Engineer: The target is a CGGC domain-containing protein from Bacteria, and the binder is a nanobody. Both chains are numbered sequentially from their first residue. Here are the sequences.
Target: MVKVGIIRCQQTEDTCPGTSCFVARDHGAAHFQPLGETSVVGFVSCGGCSGRRAVQRAQLLARKGAEVIMLSTCMVRGSYGGTMTCPYIGPMREAIERVTGLPIVNGTH
Starting binder: EVQLLESGGGLVQAGDSLRLSCAASGRTSSIKLMGWFRQAPGKEREFVAAIYRRLPTRYYADSVKGRFTISRDNAKNTVYLQMNSLKPEDTAIYYCAASLSLNIFRLKNPLLVNYWGQGTQVTVSS

Modelled complex:
Amino acid sequence: MVKVGIIRCQQTEDTCPGTSCFVARDHGAAHFQPLGETSVVGFVSCGGCSGRRAVQRAQLLARKGAEVIMLSTCMVRGSYGGTMTCPYIGPMREAIERVTGLPIVNGTH
Amino acid sequence: EVQLLESGGGLVQAGDSLRLSCAASGRTSSIKLMGWFRQAPGKEREFVAAIYRRLPTRYYADSVKGRFTISRDNAKNTVYLQMNSLKPEDTAIYYCAASLSLNIFRLKNPLLVNYWGQGTQVTVSS
Repeated sequence: MVKVGIIRCQQTEDTCPGTSCFVARDHGAAHFQPLGETSVVGFVSCGGCSGRRAVQRAQLLARKGAEVIMLSTCMVRGSYGGTMTCPYIGPMREAIERVTGLPIVNGTH
Repeated sequence: EVQLLESGGGLVQAGDSLRLSCAASGRTSSIKLMGWFRQAPGKEREFVAAIYRRLPTRYYADSVKGRFTISRDNAKNTVYLQMNSLKPEDTAIYYCAASLSLNIFRLKNPLLVNYWGQGTQVTVSS
């Protein structure tokens, strides 16, 4: 069973509570499929733009037993209605990998 | 246990290409990461490249980015290292490495590697 930490975009909290992430997890679908059985250790927002807090939160997820960090589809692809992708996702992903050593999965659903 | 067998080493000239293979056998279902190290004479064993078994992510040492490509064939439990534009400083014994962890630090740190191959010599003459 792979332990997963999920980071979602803070900017979309008013319009997206993360439902599609949990639906995908419950069905083992989309980006969850190659992981097999999963257990979600935590589901947190990035904590704000620039991504500094997201790196700290990824470290916390790793300390709580996460073996994989998943970035929500809303963060990677944008929210519904065509809002833009997170402009900090590249540096954020790189910093999370550098400090945790954990693989990043780019999307959830 | 897991056994790793490298092949494909040899003597080539600068600018040439080589392709290394590492076949895993035994209890391979527990392997999460596979990769390559190299050790030049008088130097410490250094990380070259790594790939996850079930995820697309790949890692490369800065010294080989753009020239080396790691790939896999999971049906054969094999990883490959395509080495292009070889230089004399690429001369080394190349070791296959495997980790039972998803954490790349458990592969990049040679003291934490779970399984090693016996190595294959690559010699690049000028």
How does the starting design sit?

Analyst: Bear in mind that nothing here comes from a lab. A structure prediction model supplies the poses, and its own rating of the interface decides whether each mutation counts as a gain or a loss. In the starting pose, the second and third binding loops (CDR2 and CDR3) hold the target. In CDR2, binder Tyr52 and Leu55 rest on target Pro103, while binder Arg54 hydrogen-bonds to the backbone of target Pro34. In CDR3, binder Leu102 covers target Glu67 and Pro103. The side chain of binder Asn103 hydrogen-bonds to the backbone of target Thr100, binder Ile104 pairs backbone to backbone with target Gly101, and binder Phe105 lies against target Val99, Thr100 and Gly101.

Engineer: So that design is the first template. Trial 1 is Y52R, in CDR2. I'm tempted to drop it from the panel. Would that mean missing a better binder?

Analyst: No, drop it; predicted binding declines sharply, and the template stays. Tyr52 lays an aromatic ring on target Pro103. With arginine there, the model can't settle on a pose, so there are no new contacts to read. A likely reason is that a charged, flexible chain replaces a ring that suits proline.

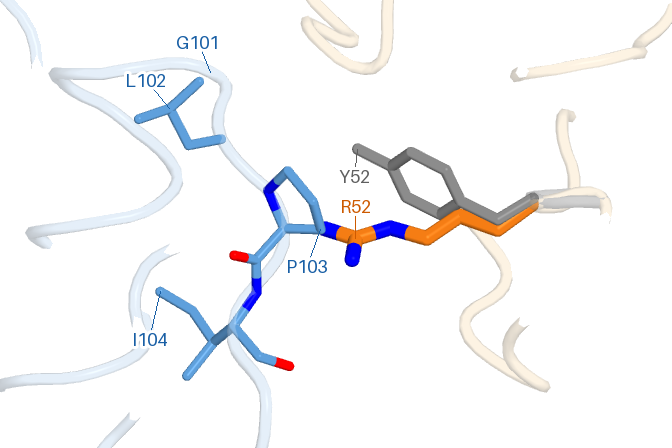
Close-up of Y52R laid onto the earlier design's pose, with the old side chain in gray, the new one in orange, and target residues including Gly101, Leu102 and Pro103 in blue. Dashes in these pictures mark polar contacts in a single prediction; the text follows the consensus of the predictions, so the two can differ.

Engineer: Trial 2 pairs L55A in CDR2 with I104V in CDR3. If these were the only differences from the template, would binding remain the same?

Analyst: No, it is predicted to decrease by a wide margin, so the template is unchanged. Leu55 touches target Pro103, and Ile104 both pairs with the backbone of target Gly101 and packs against it. The double mutant has no trustworthy pose. Alanine offers less apolar surface than leucine, which may contribute, but the trial can't divide the blame between the two mutations.

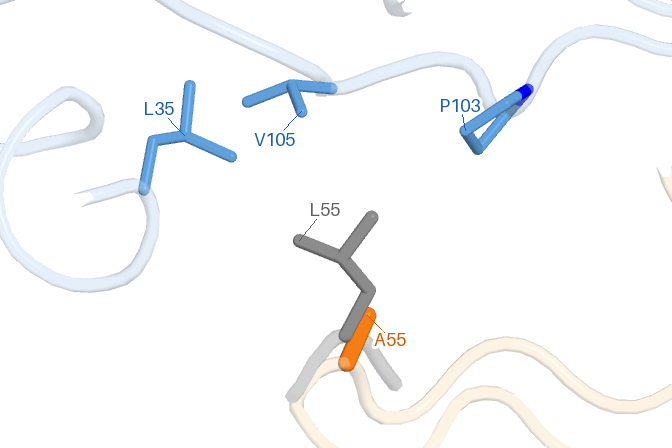
Close-up of L55A laid onto the earlier design's pose, with target Leu35, Pro103 and Val105.

Engineer: Trial 3 is Y52S with R54G, both in CDR2. Any binding benefit?

Analyst: None. The pair is a large predicted liability, and we keep the template. It removes the Tyr52 ring from target Pro103 and the Arg54 hydrogen bond to the backbone of target Pro34. The binder's placement becomes unreliable. Both replacements are much smaller, so lost contact surface is a plausible cause, though the two effects can't be separated.

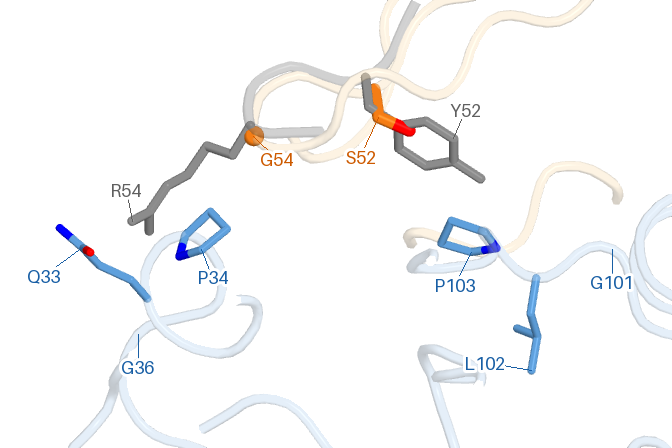
Close-up of Y52S and R54G, with target Pro34, Gly101, Leu102 and Pro103 among the residues drawn.

Engineer: Trial 4 combines R54L in CDR2 with F105Y in CDR3. What does that do to the binder's affinity for the target?

Analyst: It raises it, by prediction, and this double mutant becomes the new template. Leu54 only grazes target Pro34, so the old hydrogen bond there is gone. Tyr105 still packs on target Gly101 and now hydrogen-bonds to the backbone of target Arg98. Tyrosine's hydroxyl makes that bond possible where phenylalanine has none, which may explain the gain. Still, the mutations came together, so neither earns sole credit.

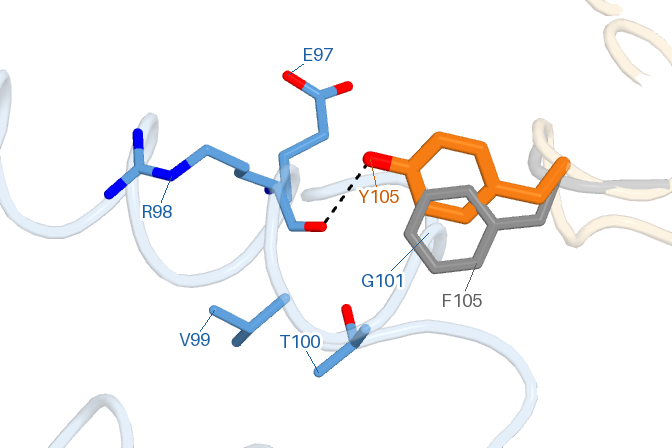
Close-up of F105Y, with target Arg98, Val99, Thr100 and Gly101 among the residues drawn.

Engineer: Trial 5 puts arginine back at 54, as L54R, and adds L55I beside it. I'm tempted to drop the pair. Would I miss a better binder?

Analyst: No, drop it; the model expects much weaker binding, and the template holds. Before the change, Leu54 makes only slight contact with target Pro34, while Leu55 packs on target Leu35 and Pro103. Afterwards no pose can be relied on. The contacts don't explain so large a loss: isoleucine is as apolar as leucine, and the starting design carried Arg54.

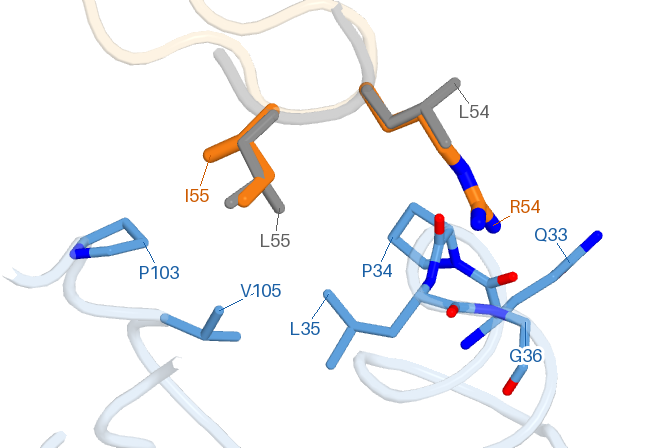
Close-up of L55I and L54R laid onto the earlier design's pose, with target Pro34, Leu35, Pro103 and Val105 among the residues drawn.

Engineer: Trial 6 is Y59K, at the far end of CDR2, with Y105E in CDR3. If only these changed, would binding remain the same?

Analyst: No, a steep decrease is predicted, and the template stays in place. In it, Tyr59 hydrogen-bonds to target Glu97 and packs on it, while Tyr105 hydrogen-bonds to the backbone of target Arg98 and packs on target Gly101. The model finds no dependable arrangement for the mutant. Two aromatic rings give way to charged chains, a plausible cause, but the trial doesn't show which swap matters more.

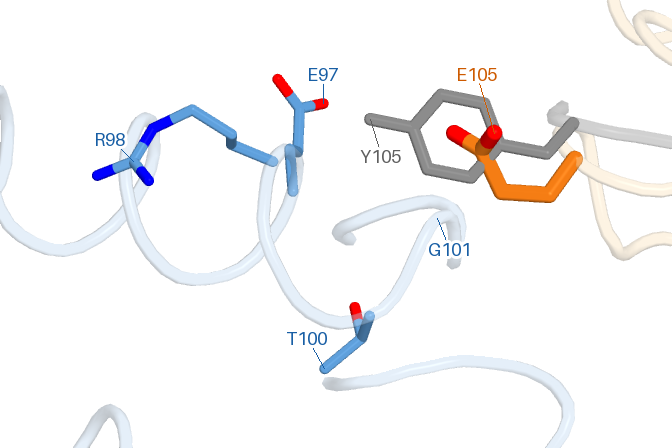
Close-up of Y105E, with target Glu97, Arg98, Thr100 and Gly101.

Engineer: Trial 7 is L54N alone. Any binding benefit from it?

Analyst: No benefit and no harm, according to the prediction; the template keeps its leucine. Both Leu54 and Asn54 make only marginal contact with target Pro34. With so little touching the target, swapping an apolar side chain for a polar one probably has little to disturb.

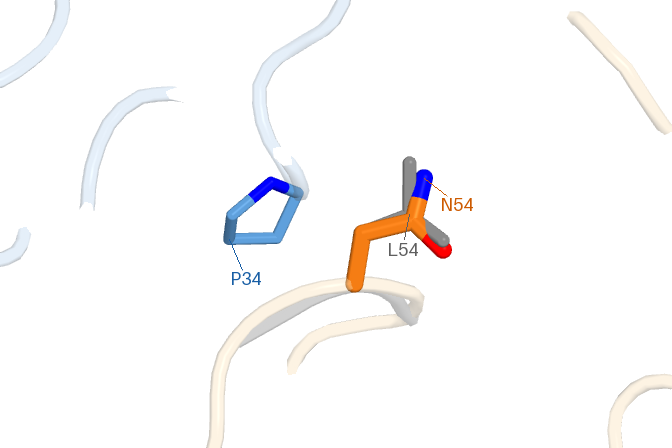
Close-up of L54N, with target Pro34.

Engineer: Trial 8 changes two CDR3 neighbors, L102R and N103H. What does that do to affinity?

Analyst: It lowers it heavily in the model's estimate, so the template carries on. Leu102 packs on target Glu67 and Pro103. Asn103 hydrogen-bonds to the backbone of target Thr100 and sits against target Gly101 and Leu102. The mutant gives no pose worth reading. Arginine might have been expected to suit the acidic Glu67, but any such attraction doesn't rescue the pair. Losing apolar contact at 102 and fitting a larger side chain at 103 are both possible causes.

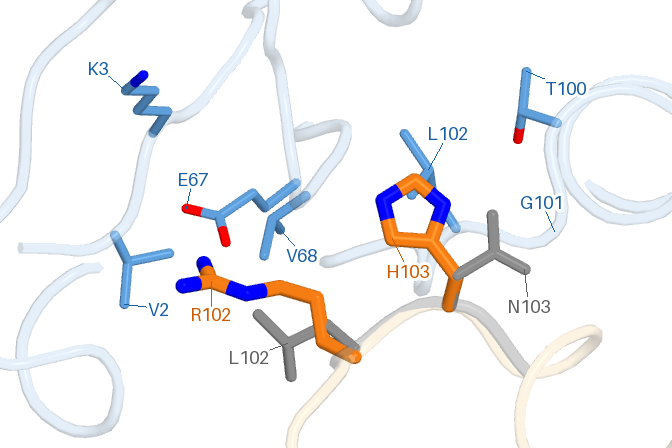
Close-up of L102R and N103H laid onto the earlier design's pose, with target Glu67, Val68, Thr100, Gly101 and Leu102 among the residues drawn.

Engineer: Trial 9 is Y52H with Y105L. I'm tempted to leave it out. Would that cost us a better binder?

Analyst: No, leave it out; predicted binding falls a long way, and the template is kept. The pair alters the Tyr52 contact with target Pro103 and replaces Tyr105, which bonds to the backbone of target Arg98. The complex is no longer placed with confidence. Leucine can't make a side-chain hydrogen bond, a possible factor, but Y52H is changing too.

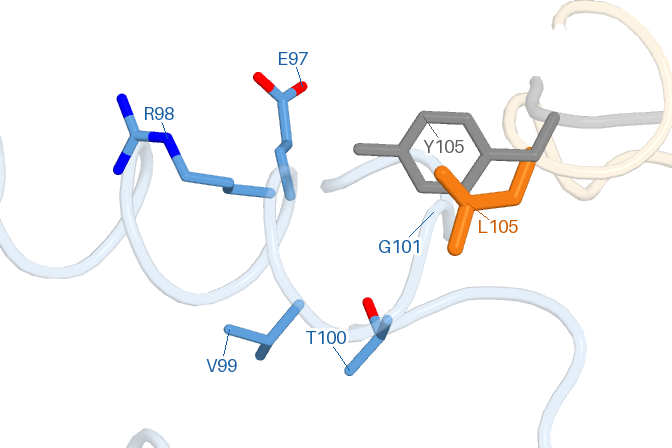
Close-up of Y105L, with target Arg98, Val99, Thr100 and Gly101 among the residues drawn.

Engineer: Trial 10 is N103Y by itself. With that as the only difference from the template, would binding remain the same?

Analyst: No, it is predicted to decrease greatly, and the template stands. Asn103 reaches the backbone of target Thr100 with a hydrogen bond and packs on target Gly101 and Leu102. Once tyrosine replaces it, the pose falls apart in the prediction. Tyrosine is also polar, so its much greater bulk is the likelier problem.

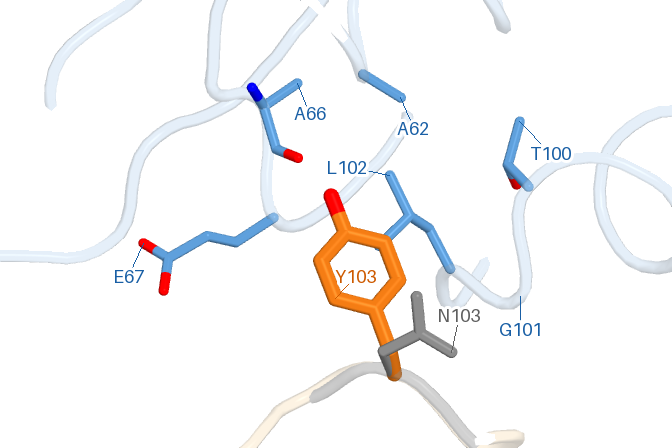
Close-up of N103Y laid onto the earlier design's pose, with target Glu67, Thr100, Gly101 and Leu102 among the residues drawn.

Engineer: Trial 11 stays at that position with N103R. Any binding benefit?

Analyst: None; it's a severe liability by the model's reckoning, and the template doesn't change. The same asparagine contacts are at stake, with target Thr100, Gly101 and Leu102, and again no firm pose emerges. Arginine can hydrogen-bond too, but it is longer and charged, which fits the idea that this spot wants something compact.

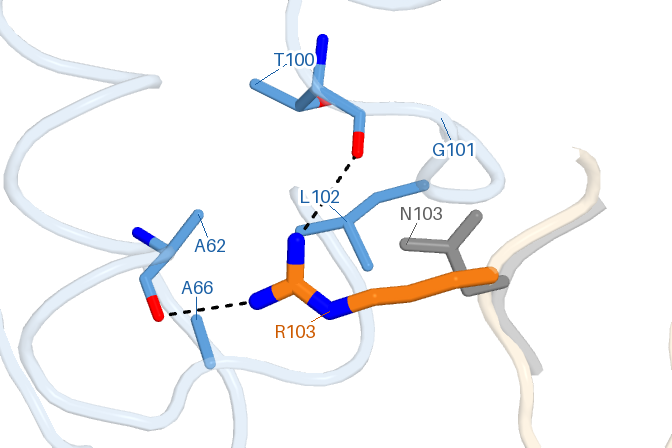
Close-up of N103R, with target Ala62, Ala66, Thr100, Gly101 and Leu102.

Engineer: Trial 12 is Y52H, this time without a partner. What does it do to the binder's affinity for the target?

Analyst: It lowers it, a clear predicted loss but a smaller one than when Y105L came along. The template keeps Tyr52. Here the pose survives, and His52 still packs on target Pro103. Histidine's ring is smaller and more polar than tyrosine's, so it probably makes a poorer apolar contact with the proline.

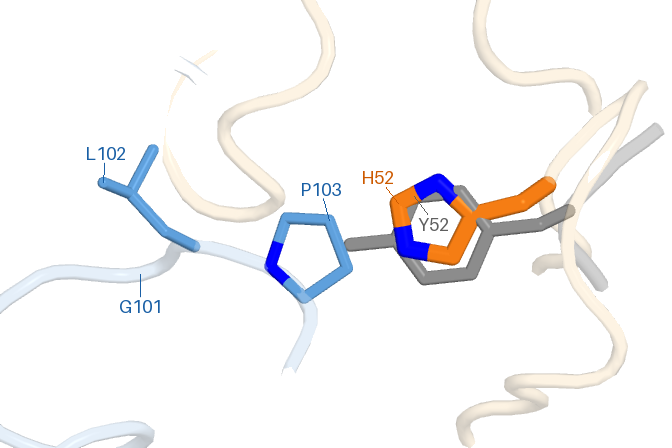
Close-up of Y52H, with target Gly101, Leu102 and Pro103.

Engineer: Trial 13 is L54T with Y105Q. I'm tempted to drop it from the panel. Would that be a mistake?

Analyst: No, drop it; a large decline in binding is predicted, and the template remains. Leu54 hardly meets target Pro34, whereas Tyr105 bonds to the backbone of target Arg98 and packs on target Gly101. The mutant's pose can't be trusted. Since L54N was harmless, suspicion leans toward Y105Q, which keeps polarity but loses the aromatic ring. Threonine at 54 hasn't been tested alone, so that stays a suspicion.

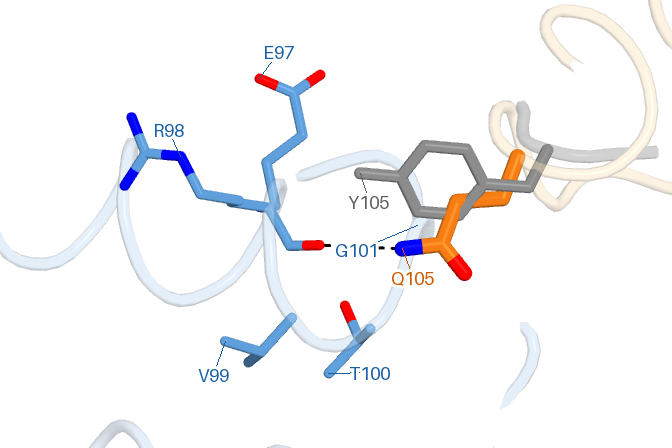
Close-up of Y105Q, with target Arg98, Val99, Thr100 and Gly101 among the residues drawn.

Engineer: Trial 14 is L102F in CDR3. If that were the only difference from the template, would binding remain the same?

Analyst: No, it is predicted to increase, and L102F joins the template. Leu102 packs on target Glu67 and Pro103; Phe102 keeps both and adds target Val2 and Val68. Binder Leu55 also picks up a contact with target Val105. The larger aromatic side chain probably covers more of this apolar patch.

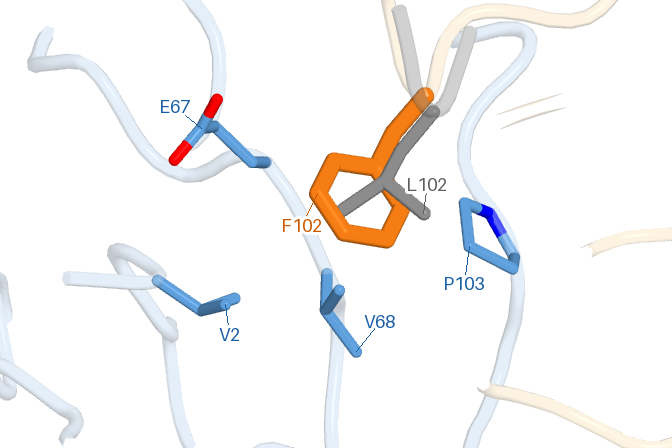
Close-up of L102F, with target Val2, Glu67, Val68 and Pro103.

Engineer: Trial 15 tries F102I on that new template. Any binding benefit?

Analyst: None; the model treats it as a major liability, and Phe102 stays. The contacts with target Val2, Glu67, Val68 and Pro103 can't be traced in the mutant, because its pose is too uncertain. Isoleucine is apolar but smaller and has no ring. That may account for some of the loss, though not its size, since leucine at 102 still gave a readable pose.

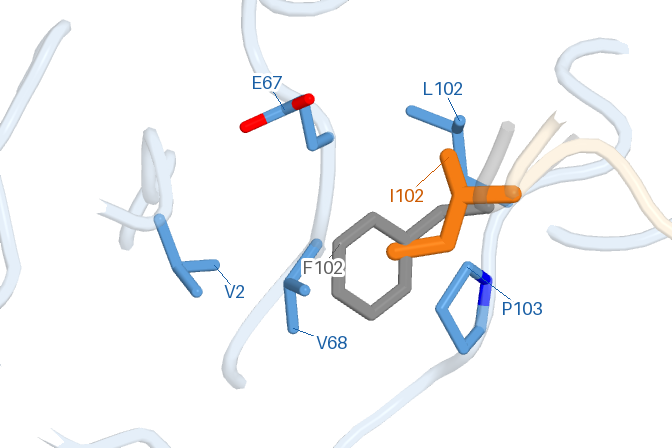
Close-up of F102I, with target Val2, Glu67, Val68, Leu102 and Pro103.

Engineer: Trial 16 joins N103Y to Y105A. What does the pair do to affinity?

Analyst: It lowers it drastically, by prediction, leaving the template as it was. Asn103 bonds to the backbone of target Thr100 and packs on target Gly101. Tyr105 bonds to the backbone of target Arg98 and packs on both Arg98 and Gly101. No credible pose remains. N103Y alone already did this on the earlier template, so bulk at 103 could be enough, and the trial says little about Y105A.

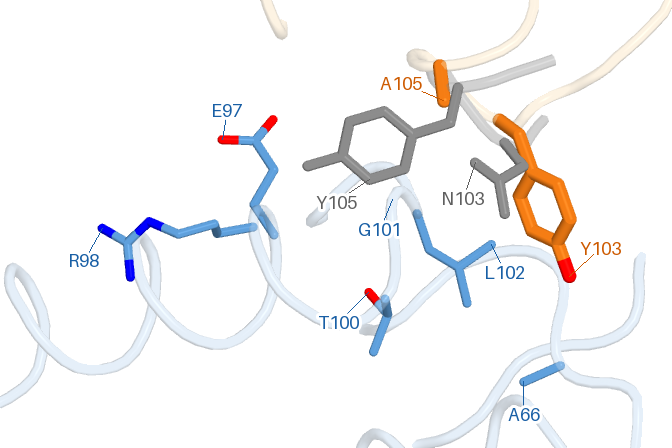
Close-up of N103Y and Y105A, with target Arg98, Thr100, Gly101 and Leu102 among the residues drawn.

Engineer: Trial 17 is L55V in CDR2. I'm tempted to drop it. Would I be missing a better binder?

Analyst: No, it is expected to bind about the same, so the template keeps leucine. Leu55 packs on target Leu35, Val68, Pro103 and Val105, while Val55 keeps only Pro103. Valine is smaller but still apolar, and holding on to the proline may be enough. The other contacts seem to add little to the prediction.

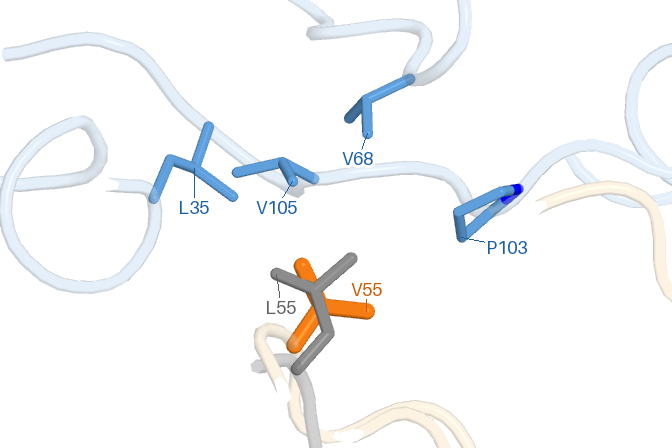
Close-up of L55V, with target Leu35, Val68, Pro103 and Val105.

Engineer: Which design is best overall, then?

Analyst: The template from trial 14, which is the starting design plus R54L, F105Y and L102F. It is predicted to bind far better than the start, though the model is only moderately confident in its interface, and whether it really binds is unknown.
Best design: EVQLLESGGGLVQAGDSLRLSCAASGRTSSIKLMGWFRQAPGKEREFVAAIYRLLPTRYYADSVKGRFTISRDNAKNTVYLQMNSLKPEDTAIYYCAASLSFNIYRLKNPLLVNYWGQGTQVTVSS

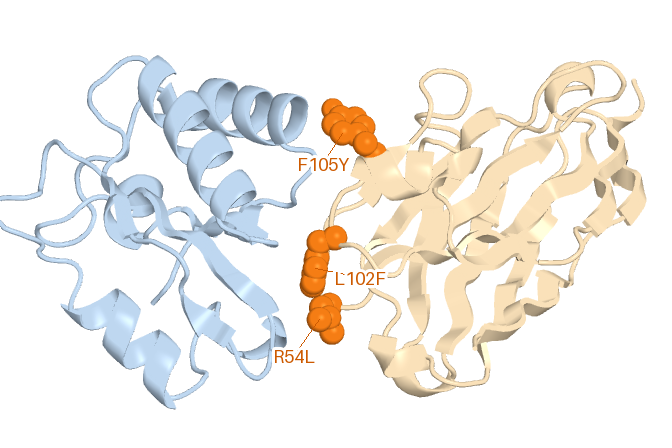
The whole final complex, with the target in pale blue, the binder in pale orange, and the side chains that differ from the start as orange spheres.

Engineer: What does this target want from a binder?

Analyst: The predictions favor an apolar, partly aromatic surface around target Pro103, beside a precise polar fit along target residues 98 to 101. At binder position 52, keep tyrosine: histidine alone is weaker, and arginine alone loses the pose. At 55, stay apolar. Valine matches leucine, while alanine and isoleucine failed only in pairs, so their own effects are open. At 102, phenylalanine is favored over leucine; isoleucine fails, so being apolar isn't sufficient, and arginine failed alongside another change.

At 103, keep asparagine, compact and able to hydrogen-bond to the backbone of target Thr100. Tyrosine and arginine each fail there alone, so avoid bulk. At 105, tyrosine looks best, bonding to the backbone of target Arg98, but it arrived with R54L, and every replacement for it was tried with a partner. Position 54 touches little and accepts leucine or asparagine, so it is a poor place to seek large gains. Tyr59 and Ile104 were changed only in failed pairs, so leaving them alone is the cautious choice, not a proven rule.